Student: The target is an Actinomycetes protein of the polyketide cyclase/dehydrase/lipid transport family, with the sequence MTLNATPVIEEDALIDADAGQVWRLVADPQAMSRWSPQVLRTRVTTKGPVGVGTRMRNLNRDGLLLWPTHAQVVRFDPGVEFAIKIRENKAVWAYRVEPVSSGTSRLRIRREAPDGVSRVSLRLVRLFWRSVPRFESDLREGMKTTLARIKRECERTAHPRA

The starting design is an 80-residue minibinder: SLLEYYAREMKKYGRLYAEKERQKREELEKMMEVAKKGSNYMSPEIQKYFNRIEEIHAEQMKALEKFLDAVEAFKEEAKK

Folding the sequences together gives this model.
């Protein structure tokens, strides 16, 4: 059974840039290492344009810890949303862009984990006295960092100083 | 005793886990050094380091499982 963890975790940010500009920066799986504090390197392993079925190898880092993951694009709606599924834990990470007003967009990052935390993660939490809410808090902080980095770059690009 | 056995298992697999983490970092350092010398970081040589890190990580996950088994067995035995 899963813990009483939220199966969906979502964060968003308002970005002073058009939705097309935001989309162009975020809809590149190889760029995750620029945004995510956790992704050190990404390698797209399929040929052709990004779309459903595109596969990636990721190398992740958190402090001194390194771990590889494998991901596949499972949803791709150009200009609107893309989502990747992580093979190792079945989590789906979705990136959705929507216009809000002229020159302002909303970027949402959503983690869908219907099985909750993995059995290994649960065993680790019990041993190291971390709770499921602290696990969720850590994920949210990483998502907020990603959003902040994308926001900063989108706004810098949209509004360059002359 | 069983407690002593499980404690030794915990030490063994905890050390193995740490050694595998160190080995992954060493492979990453080698990969980064190769990447610095060439602009073609998609080369078969770079992929070799990715592959090696994945192999070490798989071994490490096996050690983690055995470590957790030993911890849980120790806790269960200590209740007696």
């Amino acid at each position: 059974m899963t813990l009483n963890a939220t199966p969906v975790i979502e964060e968003d940010a308002l970005i002073d840039a058009d939705a097309g500009q935001v989309w162009r920066l975020v809809a590149d799986p190889q760029a995750m290492s620029r945004w995510s504090p956790q992704v050190l390197r990404t390698r797209v392993t399929t040929k052709g344009p990004v779309g459903v079925g595109t596969r990636m190898r990721n190398l992740n880092r958190d402090g001194l810890l390194l771990w590889p993951t494998h991901a596949q694009v499972v949803r791709f709606d150009p200009g609107v949303e893309f989502a990747i599924k992580i093979r190792e834990n079945k989590a789906v990470w979705a990136y959705r862009v929507e216009p809000v007003s002229s020159g302002t967009s909303r970027l949402r990052i959503r983690r869908e984990a219907p099985d909750g935390v993995s059995r290994v993660s649960l065993r680790l939490v019990r041993l190291f006295w971390r709770s499921v809410p602290r696990f969720e808090s850590d994920l949210r902080e990483g998502m907020k960092t990603t959003l902040a980095r994308i926001k900063r770059e989108c706004e810098r690009t949209a509004h360059p100083r002359a | 005793s069983l407690l002593e056995y499980y404690a030794r298992e915990m030490k063994k697999y905890g050390r193995l886990y740490a050694e595998k983490e160190r080995q992954k970092r060493e492979e990453l350092e080698k990969m980064m050094e190769v990447a610095k010398k060439g602009s073609n970081y998609m080369s078969p040589e770079i992929q070799k380091y990715f592959n090696r890190i994945e192999e070490i990580h798989a071994e490490q996950m096996k050690a983690l499982e055995k470590f957790l088994d030993a911890v849980e067995a120790f806790k269960e035995e200590a209740k007696k």

Where does it sit?

Tutor: Its two helices and their connecting loop lie across target strands and a helix, both rich in arginine and leucine. All structures and binding effects here are predictions, so experiments might show otherwise.

Student: How does Lys24Glu alter the interaction?

Tutor: The predicted interaction is greatly diminished. Lys24, in the binder's first helix, rests against target Leu66 and hydrogen-bonds to its backbone. Glutamate cannot donate that bond, which may be why no reliable binding pose emerges. The start remains our reference, the best design so far.

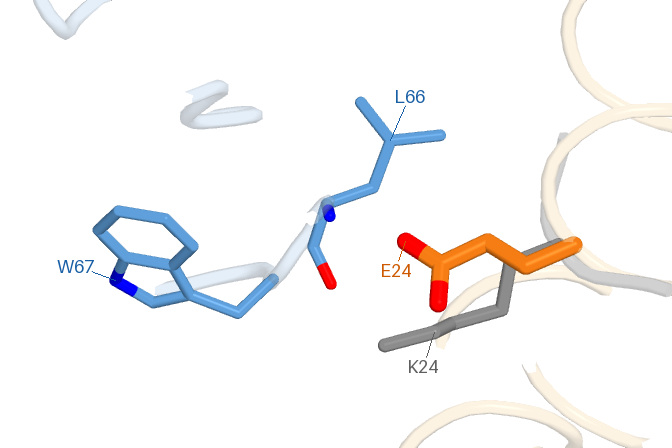
Lys24Glu is overlaid on the reference pose, with the old side chain gray, the new one orange, and target Leu66 and Trp67 blue. The close-ups each come from a single predicted structure, whose polar contacts are dashed; the text counts only contacts that most of the models share.

Student: What's the binding outcome of Glu21Asp/Leu68Glu?

Tutor: A large predicted reduction, with no dependable placement. Binder Glu21 meets target Leu65 and the Leu66 backbone, while binder Leu68 leans on target Arg123. Aspartate may fall short and glutamate may spoil nonpolar packing, but their effects cannot be separated.

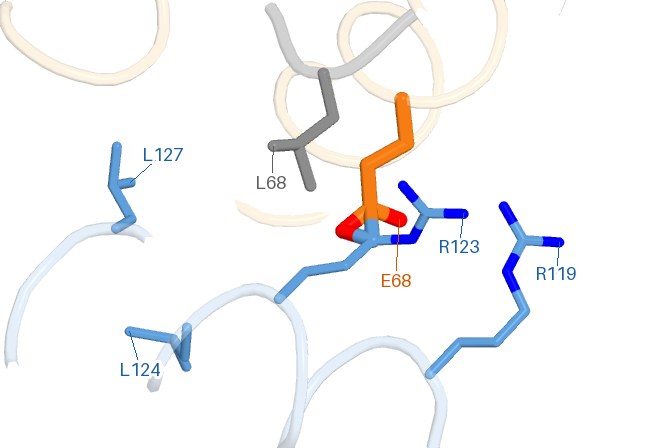
Leu68Glu is shown near target Arg119, Arg123, Leu124 and Leu127.

Student: Does Tyr41Glu/Phe50Tyr reduce affinity?

Tutor: No, predicted affinity rises, and this candidate becomes the reference. In the binder's loop, Glu41 keeps tyrosine's packing and backbone hydrogen bond with target Arg43 and adds a salt bridge to target Arg41. In the second helix, Tyr50 covers target Arg43, Arg57 and Leu59, as phenylalanine does. Binder Arg25 also gains a hydrogen bond to the target's Leu64 backbone. The new charge pair plausibly helps, though either mutation could contribute.

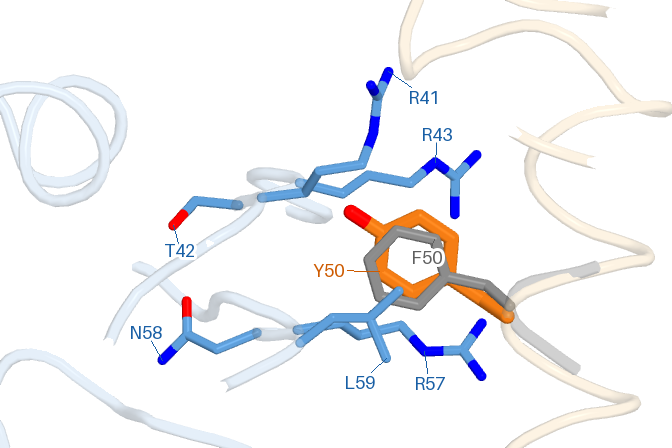
Phe50Tyr is shown with target Arg43, Arg57 and Leu59.

Student: How does Leu64Tyr change the interaction?

Tutor: It is predicted to be much weaker. Binder Leu64 only grazes target Val120, and tyrosine only grazes target Arg123. The binder shifts, however, parting its Val71 from target Leu127 and breaking its Glu72 salt bridge to Arg123. Perhaps the larger ring does not fit the original arrangement.

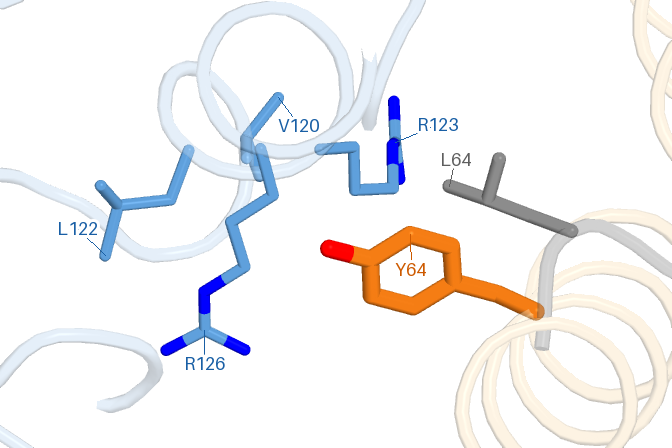
Leu64Tyr appears beside target Val120 and Arg123.

Student: What comes of Tyr50Ala/Glu65Ser?

Tutor: A steep drop in modelled binding. Alanine gives up the ring's packing and merely brushes target Arg57, while binder position 65 hardly reaches target Arg123 either way. Binder Tyr17 picks up target Phe128, but binder Met32, Val71 and Glu72 lose contacts. The missing ring is a likely cause, though it is not isolated here.

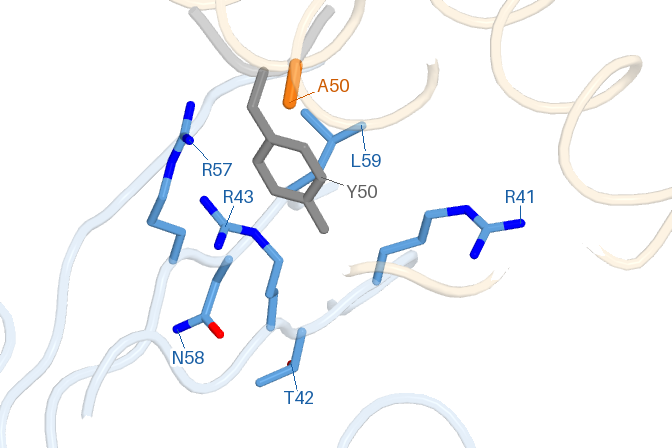
Tyr50Ala is drawn against target Arg43, Arg57 and Leu59.

Student: Does Tyr50Lys lower affinity?

Tutor: Yes, expected affinity falls sharply, and the binder has no convincing pose. A ring lying on target Arg43, Arg57 and Leu59 gives way to a positive charge, which those arginines probably repel.

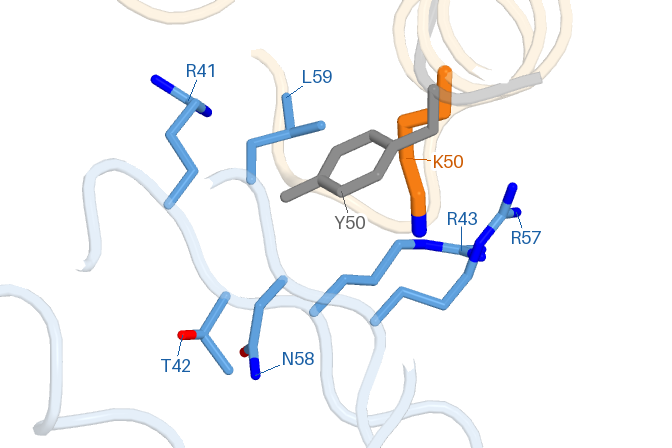
Tyr50Lys is laid onto the reference pose near target Arg43, Arg57 and Leu59.

Student: What does Tyr50Gln/His57Thr do to the interaction?

Tutor: It greatly diminishes it in the prediction. Glutamine only skims target Arg57 and Asn58. Binder His57 lies against target Trp67 and Pro68, whereas threonine keeps just Pro68. Binder Met42 gains packing, but Met32 and Glu41 lose some. Both mutations remove a flat ring, and either loss could matter.

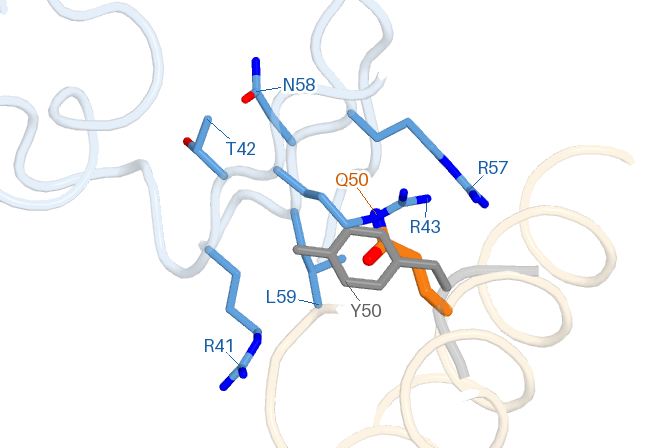
Tyr50Gln is shown with target Arg57, Asn58 and Leu59.

Student: What's the outcome of Lys24Tyr/Asn51Tyr?

Tutor: A large reduction in computed binding. In the reference, binder Lys24 hydrogen-bonds to the target's Leu66 backbone, and binder Asn51 to target Arg57. Bulky rings may disrupt either bond, but there is no trustworthy pose to tell us which.

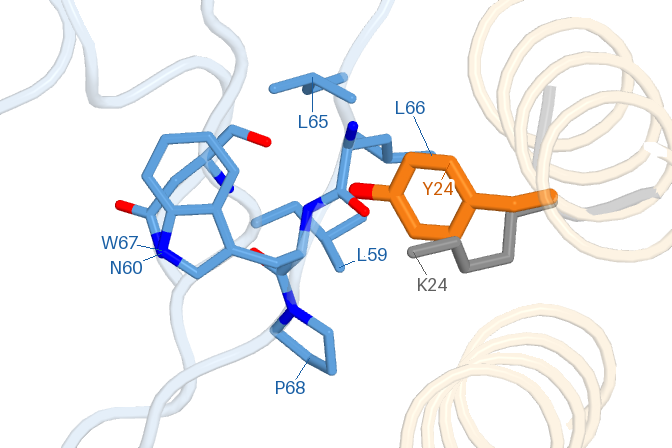
Lys24Tyr is overlaid on the reference pose beside target Leu65, Leu66 and Trp67.

Student: Does Met42Glu/Asp69Glu reduce affinity?

Tutor: No, predicted affinity seems steady, and the reference stays. Binder position 42 scarcely meets the target with either side chain. Glu69 lacks the salt bridge that binder Asp69 makes to target Arg123, and binder Tyr50 and Val71 lose some packing. The contacts do not explain why this costs so little.

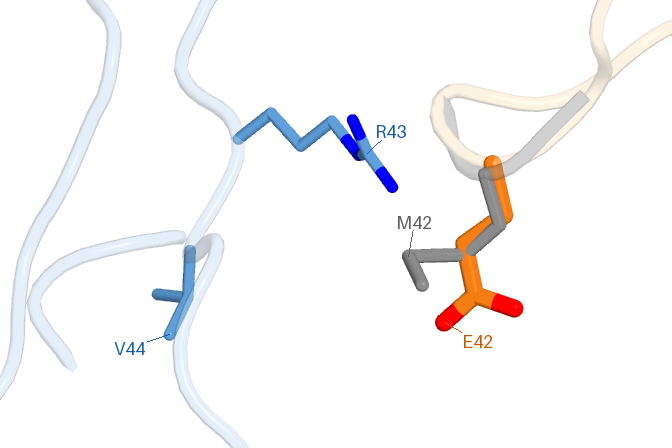
Met42Glu appears near target Arg43 and Val44.

Student: How does Glu54Gln alter the interaction?

Tutor: The modelled interaction is far weaker, and the placement becomes uncertain. Binder Glu54 forms a salt bridge with target Arg57, rests on Pro68 and hydrogen-bonds to His70. Glutamine is nearly the same size but neutral, which suggests that the charge matters.

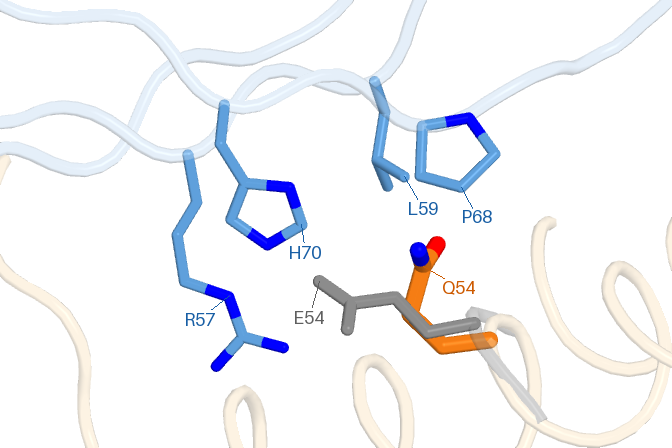
Glu54Gln is laid onto the reference pose with target Arg57, Pro68 and His70.

Student: What's the binding outcome of Glu41Tyr/Glu54Tyr?

Tutor: A large predicted reduction. Binder Tyr41 makes only glancing contact. Tyr54 lies against target Arg57, Pro68 and His70 and hydrogen-bonds to the backbone of Asn58 and Thr69. Yet the salt bridges to target Arg41 and Arg57 are gone, and the new contacts apparently cannot compensate.

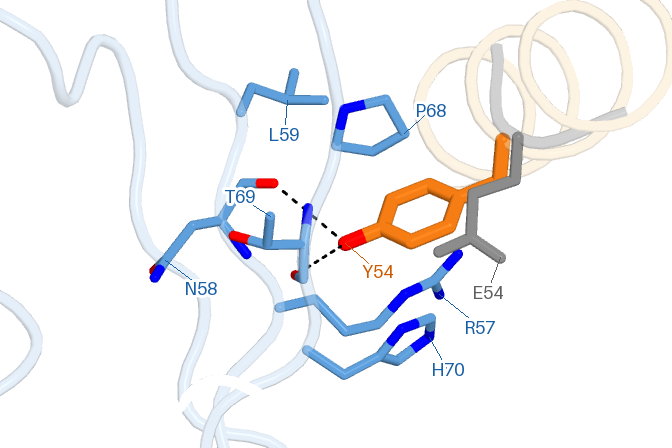
Glu54Tyr is shown among target Arg57, Asn58, Pro68, Thr69 and His70.

Student: Does Glu41Val weaken binding?

Tutor: Yes, predicted affinity decreases. Valine holds no lasting contact, whereas glutamate engages target Arg41 and Arg43. This single mutation supports the idea that a long acidic side chain suits this loop position.

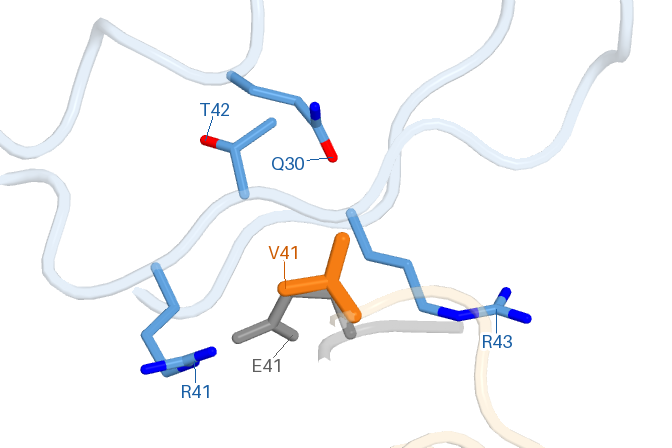
Glu41Val is drawn near target Arg41 and Arg43.

Student: How does Tyr50Trp affect the interaction?

Tutor: The predicted interaction is enhanced, making this candidate the reference. Tryptophan retains target Arg43, Arg57 and Leu59 and extends to Arg41, Thr42 and Asn58, although binder Met32 leaves target Arg41. Its broader ring probably spans the strands better and offers more surface to arginine's flat, charged end.

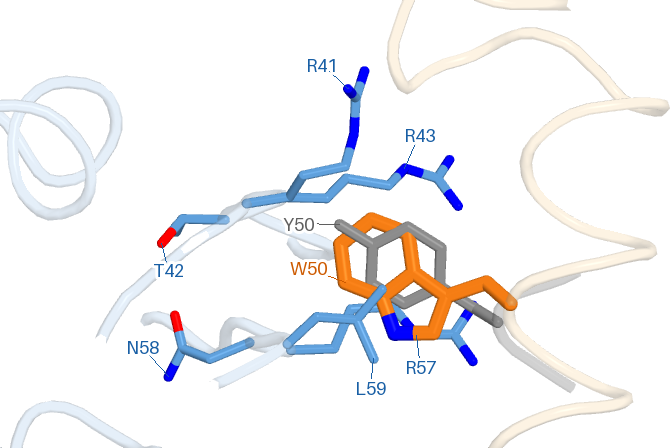
Tyr50Trp is shown with target Arg41 to Arg43 and Arg57 to Leu59.

Student: What results from Lys24Asn/Leu28Ala?

Tutor: A large reduction in expected binding. Asparagine keeps the hydrogen bond to target Leu66 but not the packing, and alanine keeps Leu66 but loses target Leu40. Binder Met32 gains target Arg61, while binder Glu21 loses its contacts and Glu41 its salt bridge. Shortening both side chains may loosen the first helix's hold.

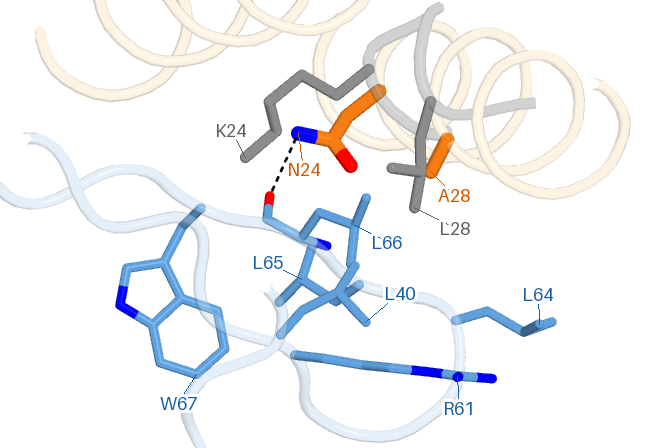
Lys24Asn and Leu28Ala appear with target Leu40, Leu65 and Leu66.

Student: Does Gln47Glu/Trp50Ala reduce affinity?

Tutor: Yes, computed affinity declines. Binder Gln47 hydrogen-bonds to target Arg43 and Arg57, and glutamate forms salt bridges with both and with Arg41. But alanine gives up nearly all of tryptophan's packing, binder Met31 leaves target Leu59, and binder Glu41 loses its salt bridge. Added charge pairs seem unable to replace the ring.

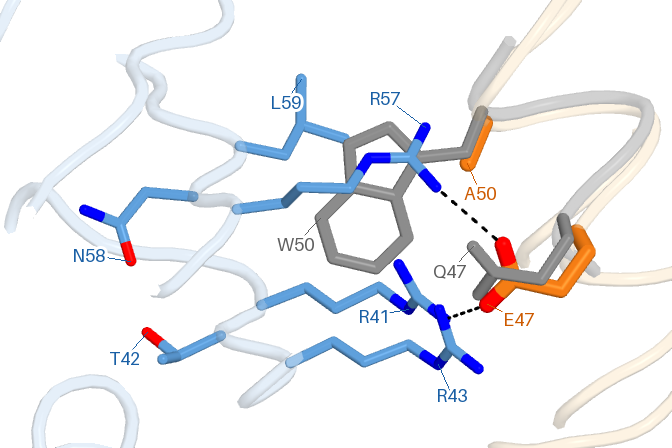
Gln47Glu and Trp50Ala are shown with target Arg41, Arg43 and Arg57.

Student: Which design is best overall?

Tutor: The one carrying Tyr41Glu/Phe50Trp relative to the start. It is predicted to bind far better, with a confidently modelled interface: SLLEYYAREMKKYGRLYAEKERQKREELEKMMEVAKKGSNEMSPEIQKYWNRIEEIHAEQMKALEKFLDAVEAFKEEAKK

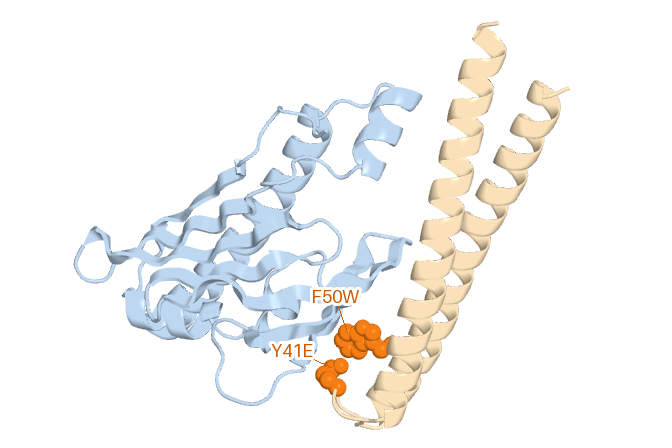
The final complex shows the target in pale blue and the binder in pale orange, with binder Glu41 and Trp50 as orange spheres.

Student: What does this target want from a binder?

Tutor: The predictions favor a broad aromatic ring at binder position 50, preferably tryptophan, over the arginine-rich strands, with glutamates at 41 and 54 pairing with target Arg41 and Arg57. They also favor binder Lys24 against target Leu66. Binder Glu21, Leu28, Asn51, His57 and Leu68 look worth keeping for their hydrogen bonds or packing, though that evidence comes from paired mutations. The predictions argue against small or positive side chains at 50, losing the charge at 41 or 54, an acid at 24, and tyrosine at 64.